Engineer: How does a helical binder grip a face of β-strands where greasy side chains lie among tyrosines and charged groups? The target is a mycobacterial alpha-1,2-mannosidase family domain protein, and the binder is a 93-residue miniprotein.

Target sequence: MTVNVPRPIVTIAPGTTGTVTLDAQRMIDGAGDYTITGMSTAGGITVAPVSGRFANDGSASVNVAITVSQAVPEEYYLVYLTTTVGESNRSSVVLVVVMDMESYG

Starting binder: SKFREILEDFQEDLAEELRNFTVDDDGSKSERKKAYKSLHDSILKAVARFIKEFQEELDEEGGDDPEYIKEFEKYIAMAAKLLKSVRKIIRAL

Predicted structure:
């Protein structure tokens, strides 16, 4: 399978949830189910696990929720996403910019 | 290796963004803030390109190599320090 994160940087205010889109394409016949999990380099940033099935054309476009607790300092953090299909695993990297919603334009 | 090229290209991208950055010190607060926000955005775009290239190289190598991950994280940390410095300037304006 191939995995692409078109926008690998997401800005999320402390105490809120943001999303990142992951596009996957299966390359071989087989199980049509995927699972996406994630891990952050920082405590207080969590990734909601997602499971689903590929469309008939072998594609999936998945919104992955990332929650930043209120106590997380306003800095830059890595989140590693793991997409699993059968015995195959693919890792993706997202940079989370933790920043106050008072904008910046 | 291609991985070393990716790291060097990233450093070059950052250096080019800093080298091309200008701001009019006599400009309004709004104009100076806009310039630094543009720099912050340009650095983030370079980071996004670096992440994509790193991901593609890992996929070609057939898995995660701990040494490559460690180097990647070191370069991201360097960029994060730069981004934090630029953001501090923006907030002060």
């Amino acid at each position: 399978m191939t995995v692409n994160v078109p926008r690998p940087i997401v800005t999320i205010a402390p105490g809120t949830t943001g999303t990142v889109t992951l596009d996957a394409q299966r390359m071989i016949d087989g199980a049509g189910d995927y699972t996406i999990t994630g891990m952050s380099t920082a405590g207080g940033i969590t990734v909601a696990p997602v499971s689903g099935r590929f469309a008939n054309d072998g594609s999936a476009s998945v919104n992955v929720a990332i929650t930043v607790s209120q106590a997380v300092p306003e800095e830059y953090y890595l989140v590693y996403l793991t997409t699993t299909v059968g015995e195959s695993n693919r890792s993706s990297v997202v940079l989370v910019v933790v920043m106050d919603m008072e904008s910046y334009g | 290796s291609k991985f070393r090229e990716i790291l060097e290209d990233f450093q070059e991208d950052l250096a080019e963004e800093l080298r091309n950055f200008t701001v009019d010190d006599d400009g309004s607060k709004s104009e100076r803030k806009k310039a630094y926000k543009s720099l912050h955005d340009s650095i983030l775009k370079a980071v996004a390109r670096f992440i994509k290239e790193f991901q593609e190289e890992l996929d070609e190598e057939g898995g995660d190599d701990p040494e490559y991950i460690k180097e990647f994280e070191k370069y991201i940390a360097m960029a994060a320090k730069l981004l934090k410095s630029v953001r501090k300037i923006i907030r002060a304006l």

Analyst: It has to cover the hydrophobic surface while giving the polar groups partners. All structures here, and all verdicts on binding, are computed rather than measured.

Engineer: Binder R87, on helix 3, hydrogen-bonds to the backbone of target E74 and V98 and rests against E74, Y76 and M99. Is the binder improved by R87H?

Analyst: It appears not; predicted binding is about the same. Histidine keeps only the M99 contact, so those hydrogen bonds seem dispensable here. The baseline keeps R87.

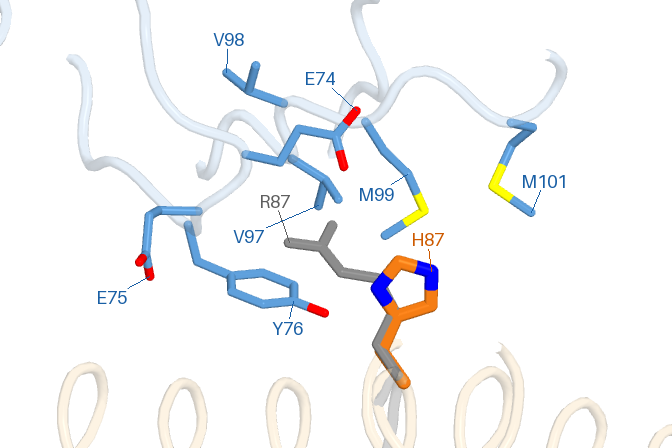
R87H near target E74, Y76, V98 and M99, with the old side chain gray, the new one orange and target residues blue. Throughout, dashed lines are the polar contacts of just the one model drawn; the text follows the consensus of the predictions, so the two can differ.

Engineer: Binder K37, on helix 2, lies against target Y104. How does K37A stack up against the baseline?

Analyst: Roughly level in the predictions. Alanine loses the contact, but binder R87 now touches and hydrogen-bonds to that tyrosine, perhaps compensating. K37 stays.

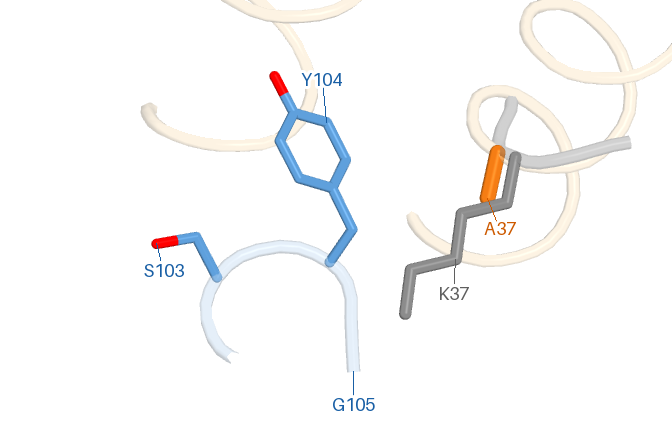
K37A beside target S103, Y104 and G105.

Engineer: Binder K84, on helix 3, forms a salt bridge with target E75. Is K84R a gain or a loss?

Analyst: A predicted gain, and the new baseline. The bridge persists, though binder R87 leaves target M99. Arginine's broad, flat charged group may meet the carboxylate more readily.

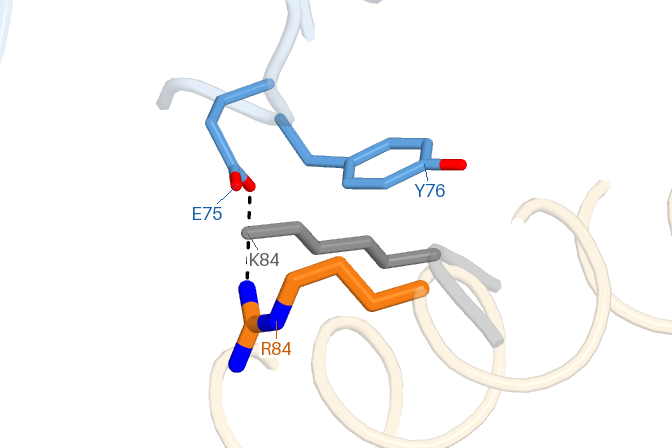
K84R with target E75 and Y76.

Engineer: Binder K52, on helix 2, leans on target P8. Does K52F improve things?

Analyst: The predictions say so, and it is carried forward. Phenylalanine only grazes target N4, so the contacts don't explain the gain.

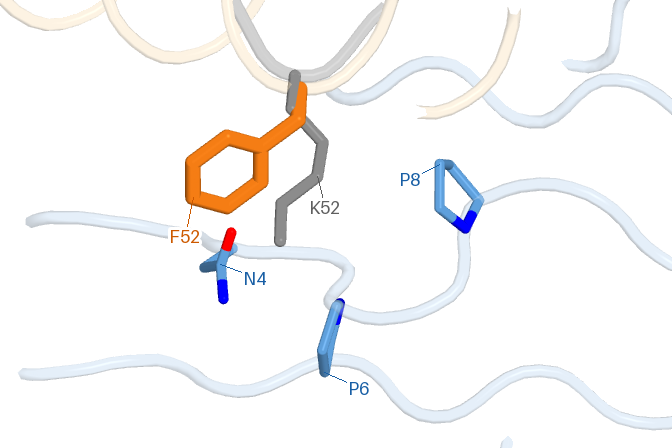
K52F near target N4, P6 and P8.

Engineer: Binder L44, on helix 2, sits against target I9. How does L44M compare?

Analyst: It falls behind in predicted binding, so leucine stays. Methionine still reaches I9, while binder R87 loses touch with target E74. Leucine's shape may fit this patch better than a flexible chain does.

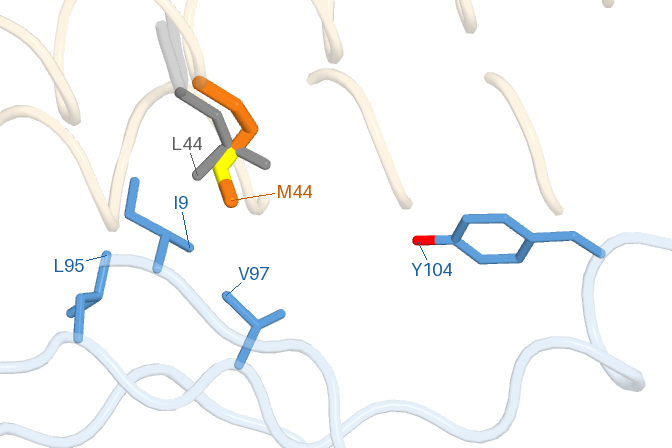
L44M among target I9, L95, V97 and Y104.

Engineer: Binder R87 hydrogen-bonds to target E74's backbone and touches E74, Y76 and M99; binder R91, also on helix 3, forms a salt bridge with E74. Is R87F+R91M a gain or a loss?

Analyst: A large predicted loss, with no reliable binding arrangement, and it is dropped. Removing two positive charges beside an acidic residue could be costly, but this pair can't apportion the blame.

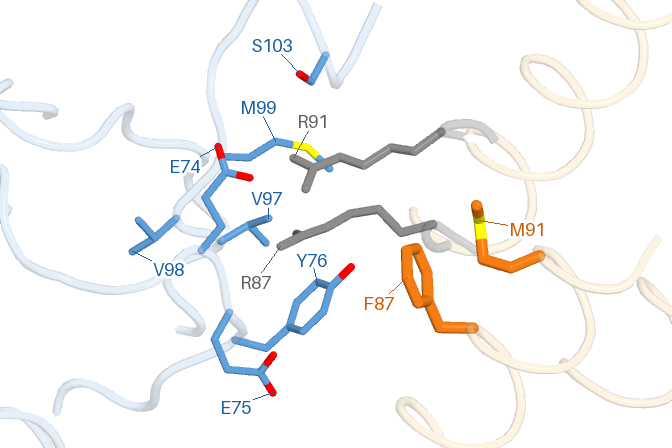
R87F+R91M laid onto the earlier design's pose, near target E74, Y76 and M99.

Engineer: Binder G62, in a loop, just brushes target R90. Does G62E help?

Analyst: It appears not; predicted binding worsens, so glycine remains. Glutamate finds no lasting partner, and binder Q55 loses its hydrogen bond to target S91. The loop may need glycine's backbone freedom.

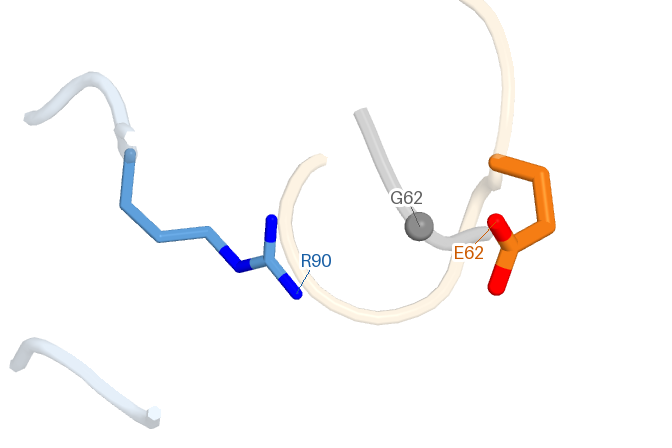
G62E near target R90.

Engineer: On binder helix 2, K33 has no regular target contact, and D59 only skims target V3 and R90. Where does K33R+D59E stand?

Analyst: Ahead in the predictions, and both mutations join the baseline. R33 still has no partner, while E59 rests on target V3 and hydrogen-bonds to its backbone. Binder Q55's bond to target S91 is lost. Glutamate's extra reach may help, but neither mutation is tested alone.

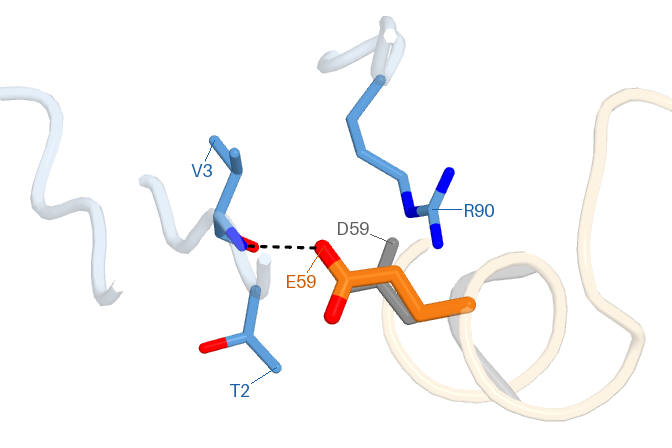
D59E with target T2, V3 and R90.

Engineer: Binder L44 contacts target I9, and binder R84 pairs with target E75. Is L44V+R84K a gain or a loss?

Analyst: A heavy predicted loss, with no dependable pose, so neither is kept. Valine is shorter and less suited to helices, and lysine undoes an earlier gain. Both could contribute.

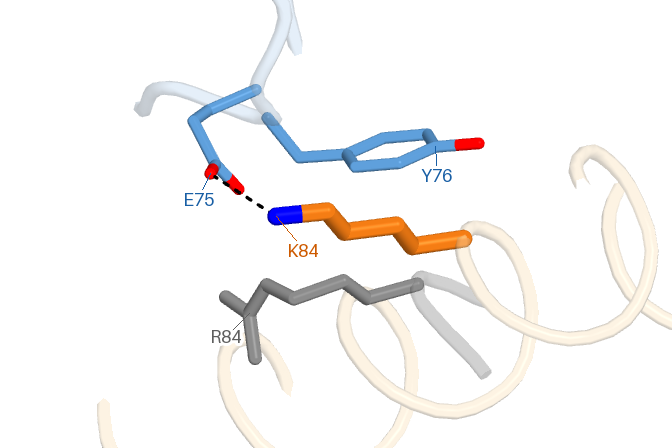
R84K, from L44V+R84K, with target E75 and Y76.

Engineer: Binder A77, on helix 3, makes no steady contact with the target. Is the binder improved by A77E?

Analyst: It appears so computationally, and this becomes the baseline. Glutamate has no target partner either, and binder R87 loses contact with target E74. The contacts offer no explanation for the gain.

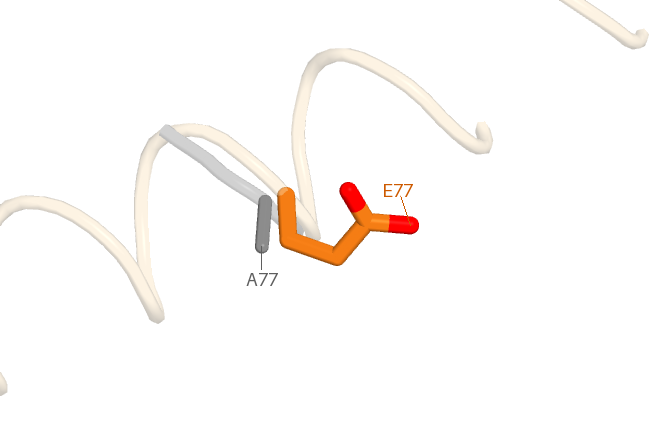
A77E, with no target residue close enough to be drawn.

Engineer: Binder E73, on helix 3, lies on target L78 and hydrogen-bonds to Y80. How does E73K stack up?

Analyst: Far behind in the predictions, with no trustworthy pose, so E73 stays. Lysine reverses the charge and cannot accept a hydrogen bond from the tyrosine hydroxyl, which may be the trouble.

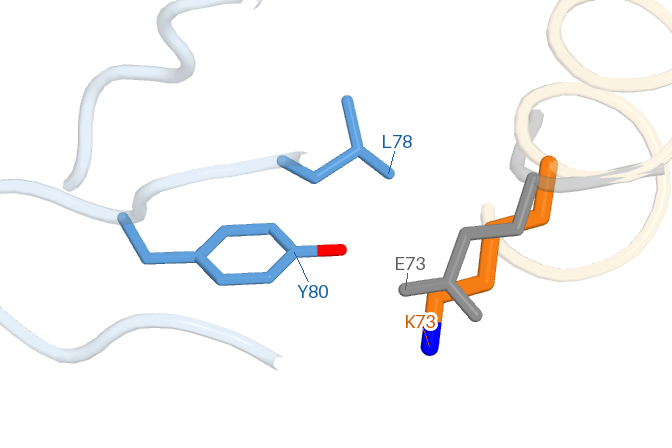
E73K with target L78 and Y80.

Engineer: Binder R87 now rests on target Y76, while its neighbour K88 has no steady target contact. Is R87F+K88R a gain or a loss?

Analyst: A large predicted loss, and the pair is discarded. The binder's placement becomes uncertain. Phenylalanine at 87 is the suspect, having appeared in an earlier loss, but again it has company.

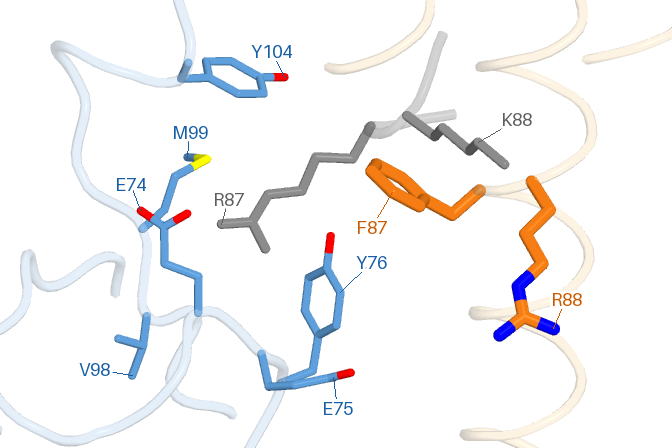
R87F+K88R laid onto the earlier design's pose, near target E74, Y76 and Y104.

Engineer: Binder I51, on helix 2, touches target P8 and V93; binder I76, on helix 3, touches target L78. Does I51L+I76L improve the design?

Analyst: No, predicted binding is far worse, and both isoleucines stay. L51 keeps P8 but trades V93 for target L95, L76 still meets L78, and binder D64 loses its hydrogen bond to target S91. Side-chain size is unchanged, so branching probably matters at one or both positions.

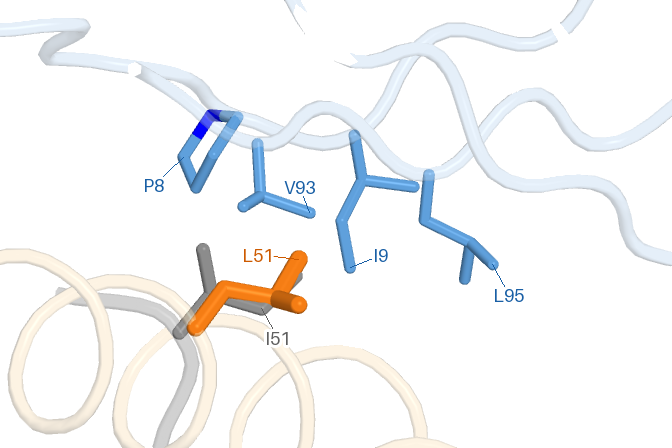
I51L, from I51L+I76L, among target P8, I9, V93 and L95.

Engineer: How does R87F alone compare, replacing the arginine that lies on target Y76?

Analyst: Far behind in the predictions, without a settled pose, and it isn't kept. This mutation could therefore account for both losing pairs that contain it. Histidine was tolerated on an earlier baseline, so the position may need polarity more than arginine specifically.

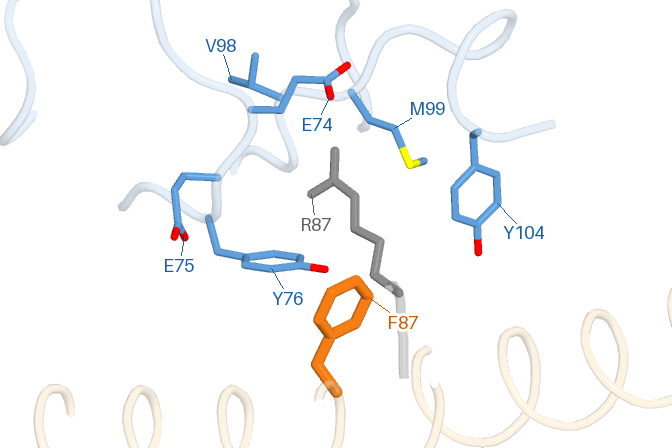
R87F laid onto the earlier design's pose, near target E74, Y76 and M99.

Engineer: Binder L83, on helix 3, also sits against target Y76. Is L83F a gain or a loss?

Analyst: A large predicted loss, so leucine remains. The binder takes a different pose, in which phenylalanine has no lasting target contact. The ring is probably too bulky for the original fit.

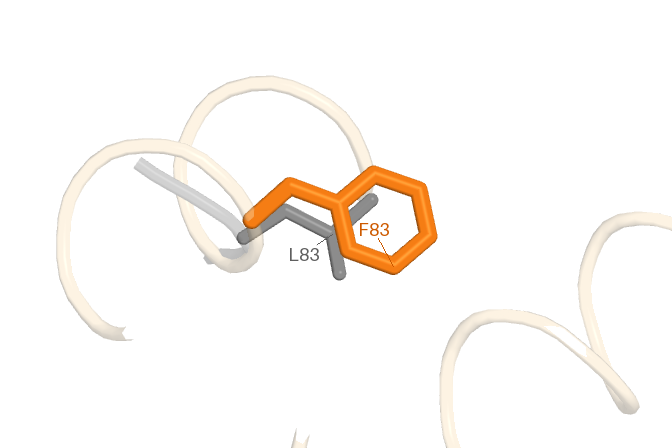
L83F with the old binder laid onto the new pose, and no target residue close enough to be drawn.

Engineer: Back to binder E73, against target L78 and hydrogen-bonded to Y80. Is E73D an improvement?

Analyst: It appears not; predicted binding drops sharply, and glutamate stays. Aspartate keeps the Y80 bond but loses L78. Together with E73K, this suggests that the position needs both the carboxylate and glutamate's length.

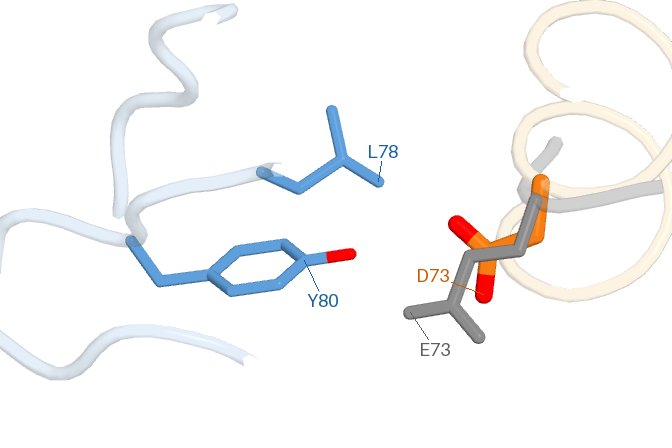
E73D with target L78 and Y80.

Engineer: Binder Q55, on helix 2, hydrogen-bonds to target S91's backbone in this baseline and touches S92. How does Q55M stack up?

Analyst: Far behind in the predictions, so it is dropped. Methionine lies against target V93 instead and has no amide to bond with the strand. That bond is also absent from an earlier improved design, so its loss may be only part of the reason.

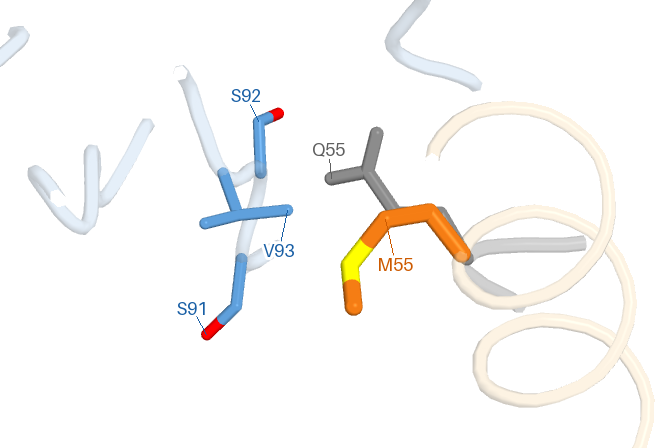
Q55M with target S91, S92 and V93.

Engineer: Which design is best overall?

Analyst: The one carrying K33R+K52F+D59E+A77E+K84R. It is predicted to bind far better than the start, with a confidently modelled interface. In that model, binder E59 rests on target R90, and binder I90 joins K37 against target Y104.

Final binder: SKFREILEDFQEDLAEELRNFTVDDDGSKSERRKAYKSLHDSILKAVARFIFEFQEELEEEGGDDPEYIKEFEKYIEMAAKLLRSVRKIIRAL

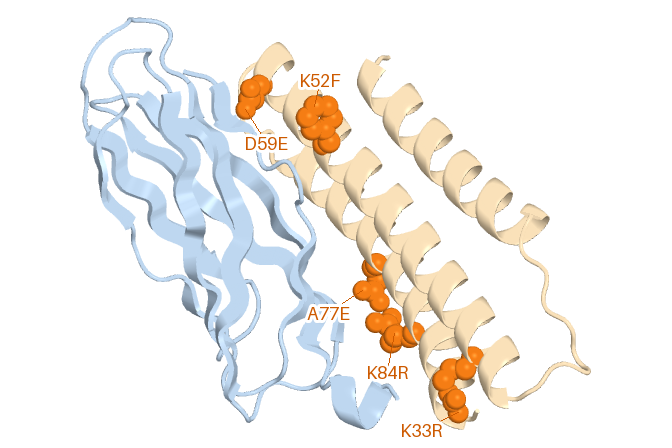
The final complex, with the target pale blue, the binder pale orange and side chains that differ from the start as orange spheres.

Engineer: So what does this target want from a binder?

Analyst: The predictions favor a closely fitted hydrophobic centre. Binder L44, V47, A48 and I51 cover target P8, I9 and V93; binder F72 and I76 cover target L78; and binder A80 and L83 meet target Y76. Where tested, leucine is preferred at 44 and 83, as is the isoleucine pair at 51 and 76.

Around that centre, they favor polar side chains with the right reach: binder E73 for target L78 and Y80, binder Q55 and D64 for target S91, binder R84 and R91 for target E75 and E74, and a polar residue at binder 87. F52, E77 and the R33 and E59 pair are worth keeping, though their benefit is less well explained.

They disfavor phenylalanine at binder 83 or 87, methionine at 44 or 55, glutamate in place of loop G62, and shortening or reversing the charge of E73.